The target is a DUF402 domain-containing protein from Mycobacterium paragordonae, and the binder is a nanobody. Residues are numbered sequentially along each chain.

Target sequence: MRAVDEYVVHPWGLYLARPTPGREQFHYLESWLLPSLGLRATVFHFNPGHERNHDFYLDIGEYTSGRTVWRSEDHYLDIEVRTGGGADLADVDELLDAVHQGLLSQDVAELAIRRAVTAIDGLARNGYDLAAWLTGKGMTLGWHASGAKTIPSQ
Starting binder sequence: QVQLQESGGGLVQAGGSLRLSCAASGTISNNNSMGWYRQAPGKERELVASISSSGRANYADSVKGRFTISRDNAKNTVYLQMNSLKPEDTAVYYCAVIFEDDETGDEIKIYWGQGTQVTVSS

The predicted pose of the binder on its target:
């Protein structure tokens, strides 16, 4: 039985869900692309023994919406969110290394940092509750039940 | 490329039913979603219902319990059974097929039909 694959488009965001065969840490993921915030919000469905202590993983980048195509460009920074607990910014060193190596312009790196700060501020003002923050912006995120394994054929 | 042909729209009185269908032709990734979106004048296009190639369906809250989406993978065809129609369901209904063109996920393609008008009179 196959895991569920899903894509749903809204004017403000795009939802995707898919299996991740061959990955050691997780077997399924769900993501929302949020162009206005420069975020991809992900819920990983971890394999036993690989669980992490975050509820959501936010990738900072350029996410471009369009009528016929959506594009994603990762800008290195990510945020690990623990609902009600905190938000941890990661990979600042990778961002700075990318700028030094000419893989990313200073202007794009500055934008990535501003987007990360905006996200952390929004989370902090909402008790580190991603759903509360984004619903307040008109972006109500839906997620499937955890452990999306198999779907009945009906 | 992908081409979509919708049918089944029309004029119906409140409380009535309609069945939309949409056939897709062309090259489509095995992992895809087909669905129905609608747009009323002056409003943004919104999800009505979607269904993945494995049969998982998703519905807008406004249509849950009244609309049913289904698909025939052999025909690459998606159907929307619309029951208990209300005047606020009046819109152009667009069929869509959504999938990733490559394994990296850097691009997600959306193919739209031309739309079919659904008008629900009171």

Nobody has measured binding here: every structure and every effect described below is the output of a structure prediction model.

## G105→S with K109→T

Honestly, the G105→S, K109→T mutant looks like a wash in the predictions, so neither edit is carried forward. Both positions are in CDR3. The binder's K109 rests against the target's V69, while T109 only grazes T68 and V69. G105 has a marginal contact with the target's S72, and S105 has no lasting one. Elsewhere, the binder's S52 loses a hydrogen bond to the backbone of D5, and R56 no longer leans on H144. Threonine is shorter than lysine, which probably explains its lighter touch on V69. The contacts don't show what offsets these losses.

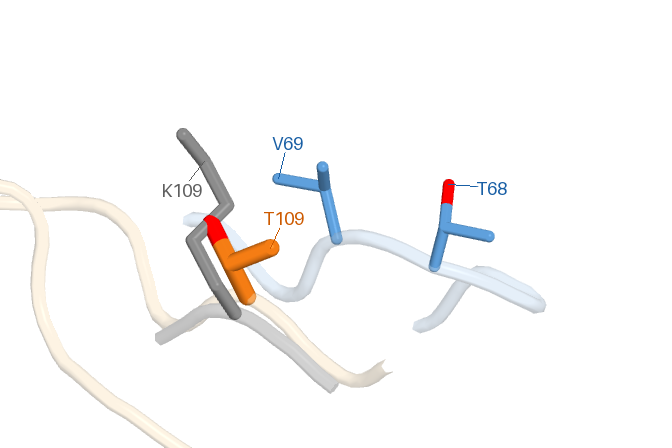
Close-up of K109→T, with the old side chain in gray, the new one in orange and target residues T68 and V69 in blue. Only one of the repeated predictions is pictured each time, with dashes for its possible hydrogen bonds; the text goes by what most predictions agree on, which may be fewer bonds.

## R56→H with Y111→F

With R56→H and Y111→F, the predicted hold of the binder on the target tightens, and both edits join the current lead. In CDR2, R56 reaches the target's H144, with a hydrogen bond as well as side-chain contact. H56 gives that up and sits against D5 instead. A histidine ring is more compact than arginine's long chain, which may suit this spot better. Y111, in CDR3, has no lasting contact with the target, and neither does F111. The two edits arrive together, so the gain can't be assigned to either.

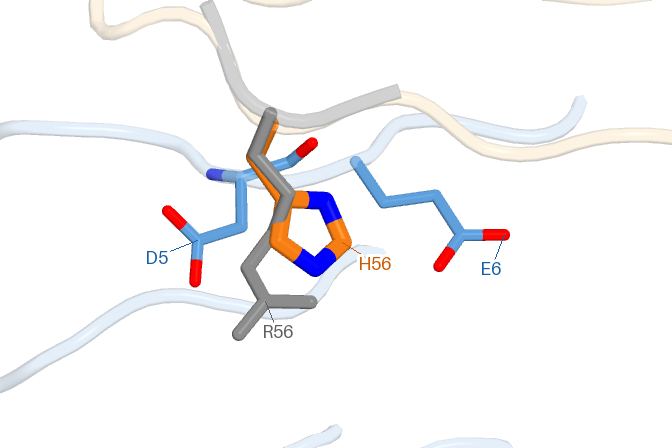
Close-up of R56→H near target residues D5 and E6, with the old binder laid onto the new pose.

## D106→N with K109→L

The complex between the target and the D106→N, K109→L variant is predicted to bind more tightly than the current lead, so both CDR3 edits are kept. D106 pairs backbone to backbone with the target's S72. N106 keeps that pairing, and its side chain adds a hydrogen bond to the S72 backbone. Next to it, K109 and L109 both lie against V69. Leucine is greasy where lysine is charged, so it is probably the more natural neighbor for a valine. Either edit, or both, could be behind the gain.

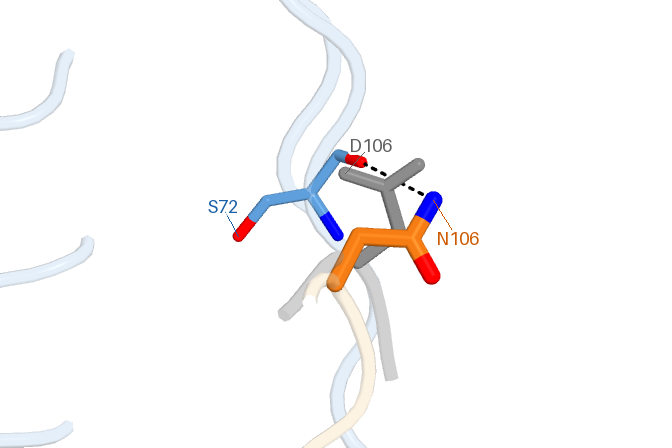
Close-up of D106→N beside target residue S72.

## N31→S with E107→R

Versus the current lead, N31→S with E107→R is predicted to bind far worse, and the lead stays as it is. In the lead, N31 in CDR1 touches the target's D5, and E107 in CDR3 lies against V69 and R71. For the variant, the model can't settle on a reliable placement, so there are no new contacts to read. One likely problem is charge: E107 offers R71 an opposite charge, while R107 would set two positive groups near each other. The share due to N31→S remains unknown.

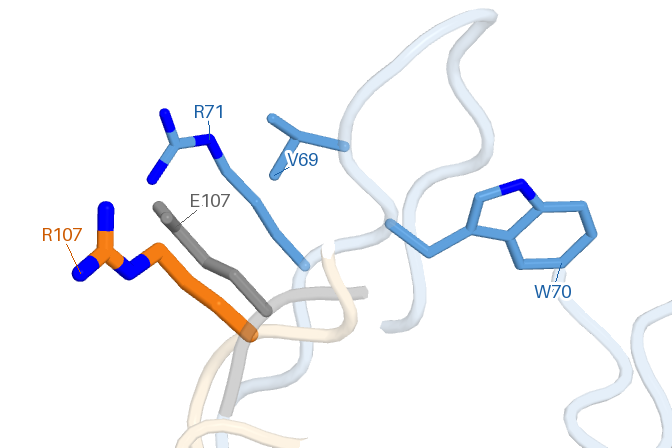
Close-up of E107→R near target residues V69, W70 and R71.

## I110→M

Honestly, the I110→M mutant looks like a big step backward in the predictions, and I110 stays. This CDR3 isoleucine nestles against the target's V9 and T68, and its backbone pairs with that of T68. With M110, the model finds no placement it trusts. Isoleucine branches right beside the backbone and methionine doesn't, so the shape of the side chain may matter here as much as its greasiness.

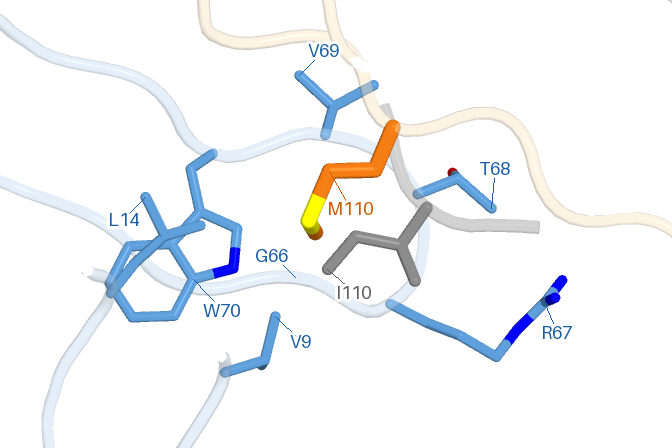
Close-up of I110→M near target residues V9, L14, G66, R67, T68, V69 and W70.

## I98→W with I108→F

With I98→W and I108→F, the predicted hold of the binder on the target loosens, and neither CDR3 edit is kept. I98 sits against the target's Y7 and V9. W98 touches V4, D5 and Y7, and its side chain bonds to the V4 backbone. I108 rests on L14, while F108 spreads over L14, L16, L33 and W70 and keeps its backbone pairing with W70. That is more contact, not less, but the binder now sits in a different pose. Two large aromatic rings may simply be too bulky for the original fit.

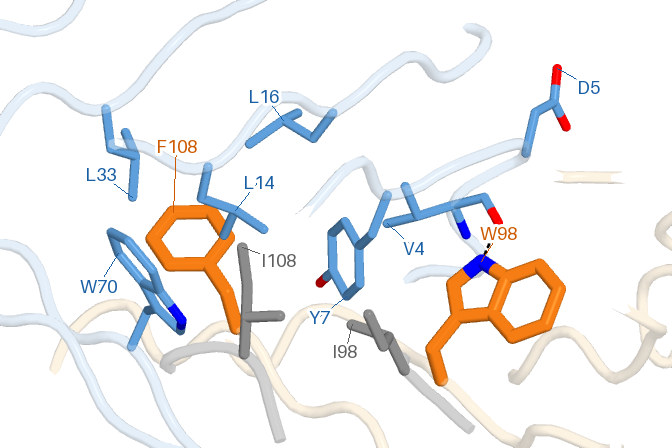
Close-up of I98→W and I108→F near target residues V4, D5, Y7, L14, L16, L33 and W70.

## I110→L

The complex between the target and the I110→L variant is predicted to bind far less tightly than the current lead, so I110 stays again. L110 keeps the backbone pairing with the target's T68 and touches more residues than before: V9, L14, T68, V69 and W70. The pose shifts, though. The binder's N31 leaves D5, S33 loses its side-chain bond to the Y7 backbone, and H56 loses its hydrogen bond to E6. Leucine is as greasy as isoleucine but branches further from the backbone, so shape again looks like the likelier issue.

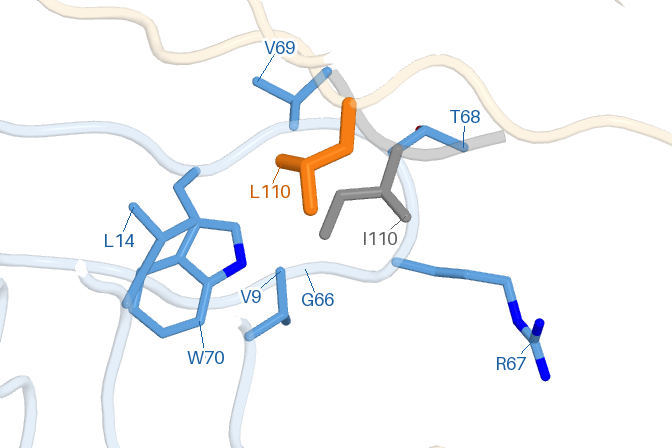
Close-up of I110→L near target residues V9, L14, G66, R67, T68, V69 and W70.

## I98→L

Versus the current lead, I98→L is predicted to bind far worse, and I98 stays. L98 keeps its contact with the target's Y7, swaps V9 for L14, and gains a backbone pairing with V4. Around it the binder shifts: S33 moves from Y7 to D5, and Y37 in the framework loses its bond to the V9 backbone. The two side chains are equally large and greasy, so the difference in branching may be what upsets the fit.

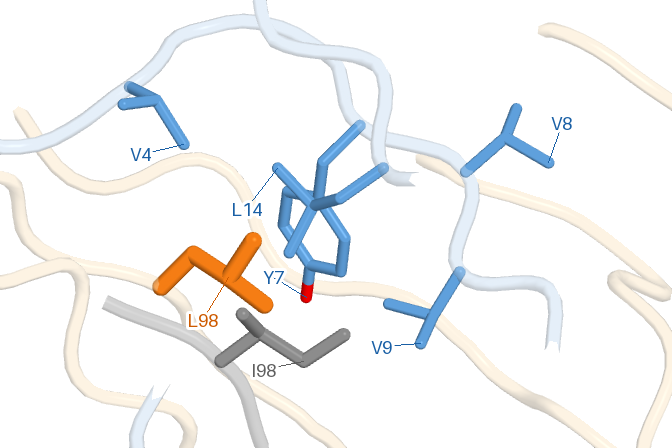
Close-up of I98→L near target residues V4, Y7, V8, V9 and L14.

## I98→L with N106→D

Honestly, the I98→L, N106→D mutant looks like a big step backward in the predictions, and neither edit is carried forward. N106→D restores the starting residue in CDR3, next to the target's S72. The model gives no dependable placement for either new side chain, so the contacts explain nothing here. I98→L does comparable harm alone, which may be enough to account for the result. What D106 adds to it can't be told.

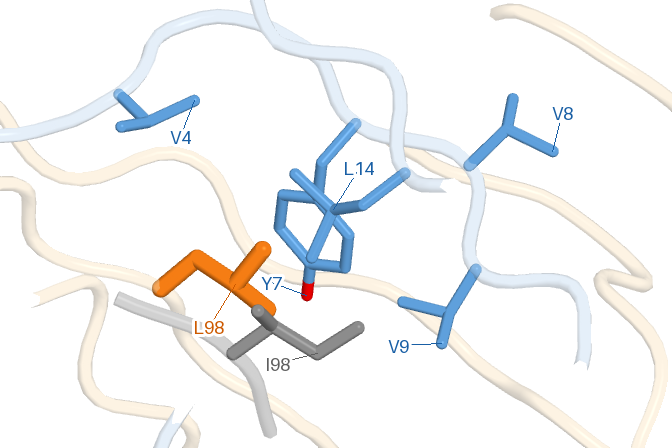
Close-up of I98→L, from the variant that also carries N106→D, near target residues V4, Y7, V8, V9 and L14.

## S53→T with I98→L

With S53→T and I98→L, the predicted hold of the binder on the target loosens greatly, and the lead is unchanged. In CDR2, T53 keeps the hydrogen bond that S53 makes to the target's D5. In CDR3, L98 trades V9 for V4 and L14 while holding on to Y7. The pose shifts much as it does with I98→L alone: S33 again leaves the Y7 backbone for D5. The leucine is therefore the likelier culprit, and this step says little about T53.

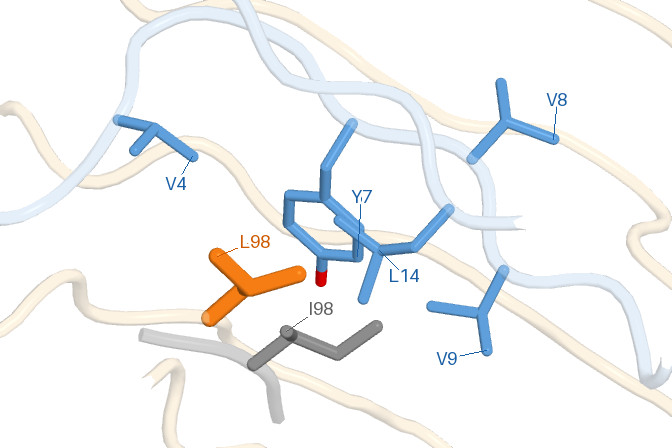
Close-up of I98→L, from the variant that also carries S53→T, near target residues V4, Y7, V8, V9 and L14.

## N31→K with S33→P

The complex between the target and the N31→K, S33→P variant is predicted to bind far less tightly than the current lead, and both CDR1 edits are dropped. N31 touches the target's D5, but K31 finds no lasting partner, despite its opposite charge. S33 contacts Y7 and bonds to its backbone, while P33 rests on V4 and D5. The pose shifts, and H56 loses its bond to E6. Proline's rigid ring may force the loop into a poorer shape, though the two edits can't be separated.

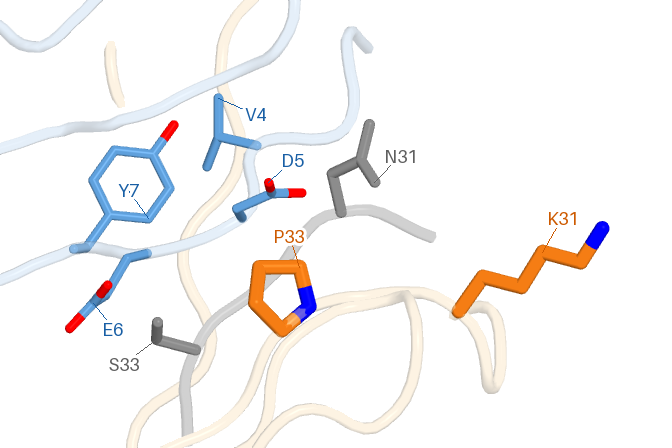
Close-up of N31→K and S33→P near target residues V4, D5, E6 and Y7.

## E100→D with I108→T

Versus the current lead, E100→D with I108→T is predicted to bind far worse, so neither CDR3 edit is kept. E100 forms a salt bridge with the target's R18 and touches Y7. D100 keeps only Y7, through a hydrogen bond. T108 still contacts L14, adds Y7 and retains the backbone pairing with W70. The pose shifts, and S33 loses its bond to the Y7 backbone. Aspartate is shorter than glutamate, so it may not reach R18, but the threonine could share the blame.

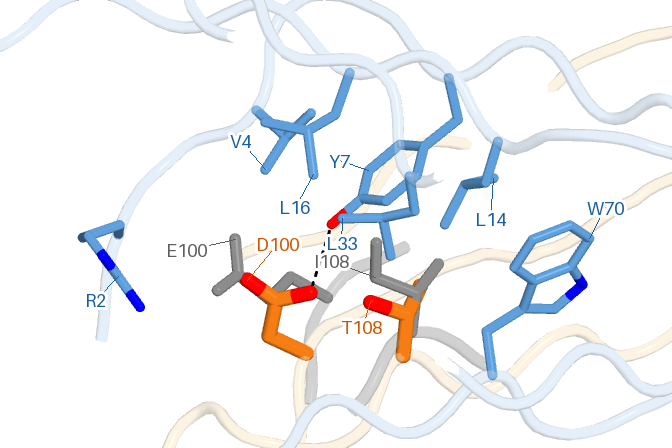
Close-up of E100→D and I108→T near target residues R2, V4, Y7, L14, L16, L33 and W70.

## S33→A with S54→M

Honestly, the S33→A, S54→M mutant looks like a big step backward in the predictions, and both serines stay. A33, in CDR1, loses the side-chain bond to the target's Y7 backbone, pairs backbone to backbone with V4, and touches D5, E6 and Y7. In CDR2, S54 hydrogen-bonds to D5, while M54 has no lasting contact. Methionine's greasy chain can't replace that polar link, which may be part of the loss. The pose also shifts, and I98 and W112 both come away from V9. The edits' shares can't be split.

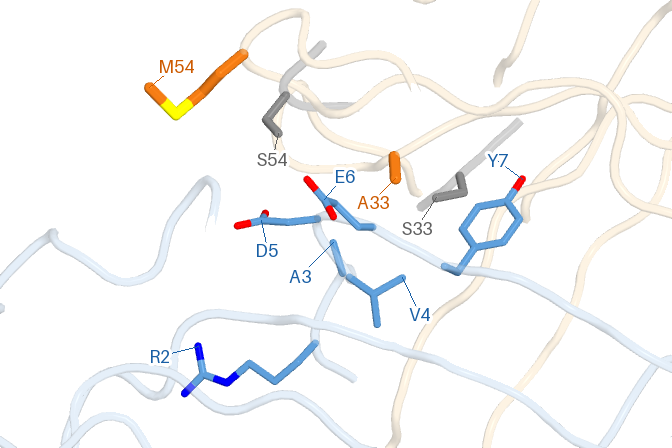
Close-up of S33→A and S54→M near target residues R2, A3, V4, D5, E6 and Y7.

## N58→K

With N58→K, the predicted hold of the binder on the target loosens greatly, and N58 stays. This CDR2 asparagine hydrogen-bonds to the target's E6. K58 replaces that with a salt bridge to the same residue, which looks like a fair trade on paper. The only other recorded loss is E107's contact with V69. The contacts don't explain so large a drop, so a sensible charge pair is no guarantee here.

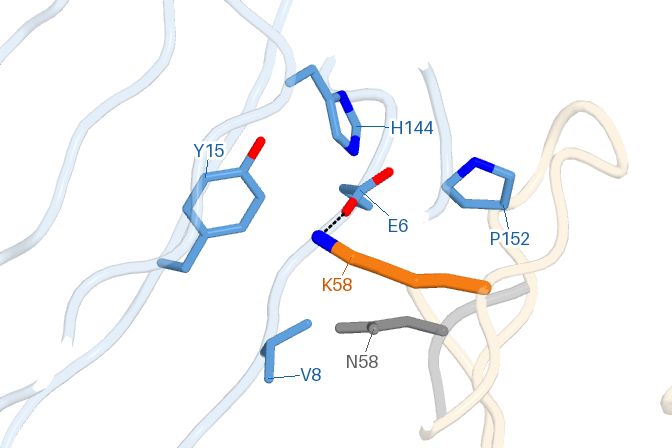
Close-up of N58→K near target residues E6, V8, Y15, H144 and P152.

## S50→L with S54→R

The complex between the target and the S50→L, S54→R variant is predicted to bind far less tightly than the current lead, and neither CDR2 edit is kept. S50 barely meets the target, while L50 presses on V8. R54 forms a salt bridge with D5 but also crowds R2, another positive charge. Meanwhile three framework residues lose contacts: E44 with P11, L47 with V8 and W112 with V9. Both new side chains are much larger than serine and may push the framework away, though which matters more is unclear.

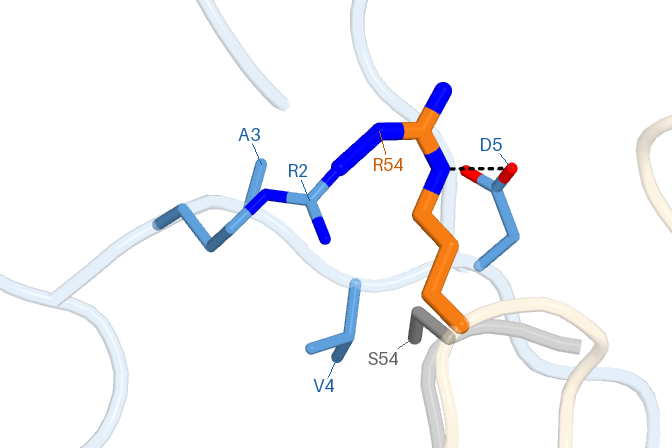
Close-up of S54→R near target residues R2, A3, V4 and D5.

## S33→V

Versus the current lead, S33→V is predicted to bind better, and V33 is carried forward. The CDR1 serine's bond to the target's Y7 backbone disappears, and V33 rests against V4, E6 and Y7 instead. Nearby, N31 moves from D5 to R2, H56 touches D5, and N58 adds contact with E6. There are costs too: I98 loses V9, and E100 loses its salt bridge with R18. Valine's larger, greasier surface probably suits V4 and Y7 well enough to outweigh them.

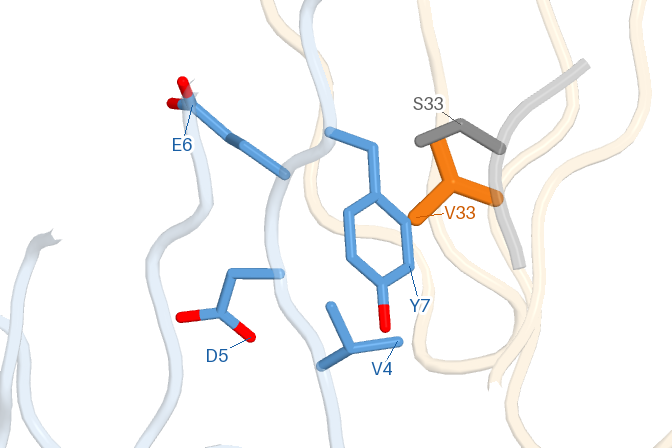
Close-up of S33→V near target residues V4, D5, E6 and Y7.

## V33→A with N106→H

Honestly, the V33→A, N106→H mutant looks like a big step backward in the predictions, and neither edit is kept. A33 pairs with the backbone of the target's V4 and touches D5, E6 and Y7, but no longer packs its side chain on V4. In CDR3, H106 keeps the backbone pairing with S72 and adds contact there. The pose shifts, N31 leaves R2, and S52 and H56 both leave D5. Alanine is smaller than valine and may fill the space less well, though the histidine can't be cleared.

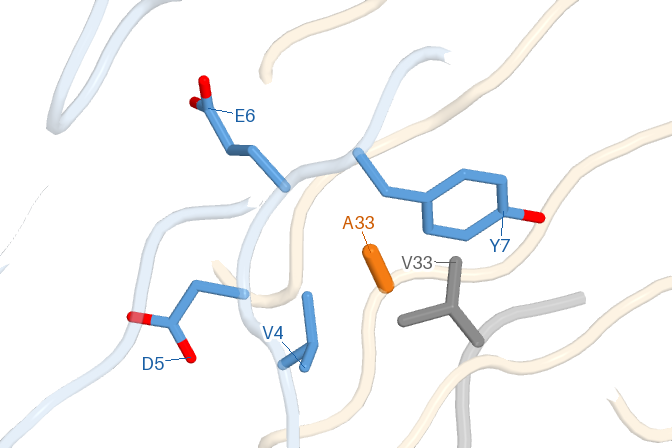
Close-up of V33→A near target residues V4, D5, E6 and Y7.

## The best design

The overall best is the lead carrying S33→V, R56→H, D106→N, K109→L and Y111→F. It is predicted to bind far better than the starting binder, with a confidently modelled interface.

Final binder sequence: QVQLQESGGGLVQAGGSLRLSCAASGTISNNNVMGWYRQAPGKERELVASISSSGHANYADSVKGRFTISRDNAKNTVYLQMNSLKPEDTAVYYCAVIFEDDETGNEILIFWGQGTQVTVSS

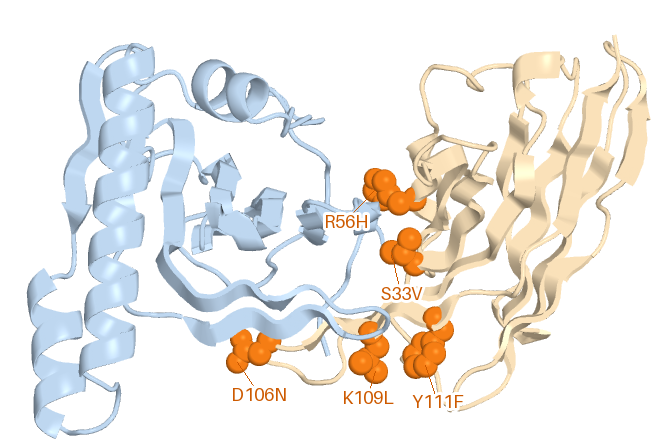
The whole final complex, with the target in pale blue, the binder in pale orange and the side chains that differ from the start as orange spheres.

## What this target wants from a binder

The predictions favor a CDR3 that lines up with the target's strand, pairing backbone to backbone at 106, 108 and 110 with S72, W70 and T68. Position 110 wants isoleucine: methionine and leucine each fail alone. Position 98 wants it too, since leucine fails alone, and tryptophan does worse alongside a second edit. Isoleucine is also the safest choice at 108, although its replacements were only tried in pairs.

In CDR1, position 33 favors valine over serine, facing V4, E6 and Y7. Alanine and proline fare badly there, but always with a partner edit. In CDR2, keep N58 for E6, because lysine fails alone. Small, polar S54 suits D5, and H56 belongs to a winning pair, so its own value is uncertain.

Further along CDR3, N106 and L109 arrive together beside S72 and V69, and they share the credit. Acidic side chains at 100 and 107 face arginines, R2 and R71 in the final model, so keep glutamate at both, bearing in mind that the evidence comes from paired edits.

Above all, avoid judging an edit by its contact count. Several variants here gain contacts or a salt bridge and are still predicted to bind far worse, often as the whole binder shifts.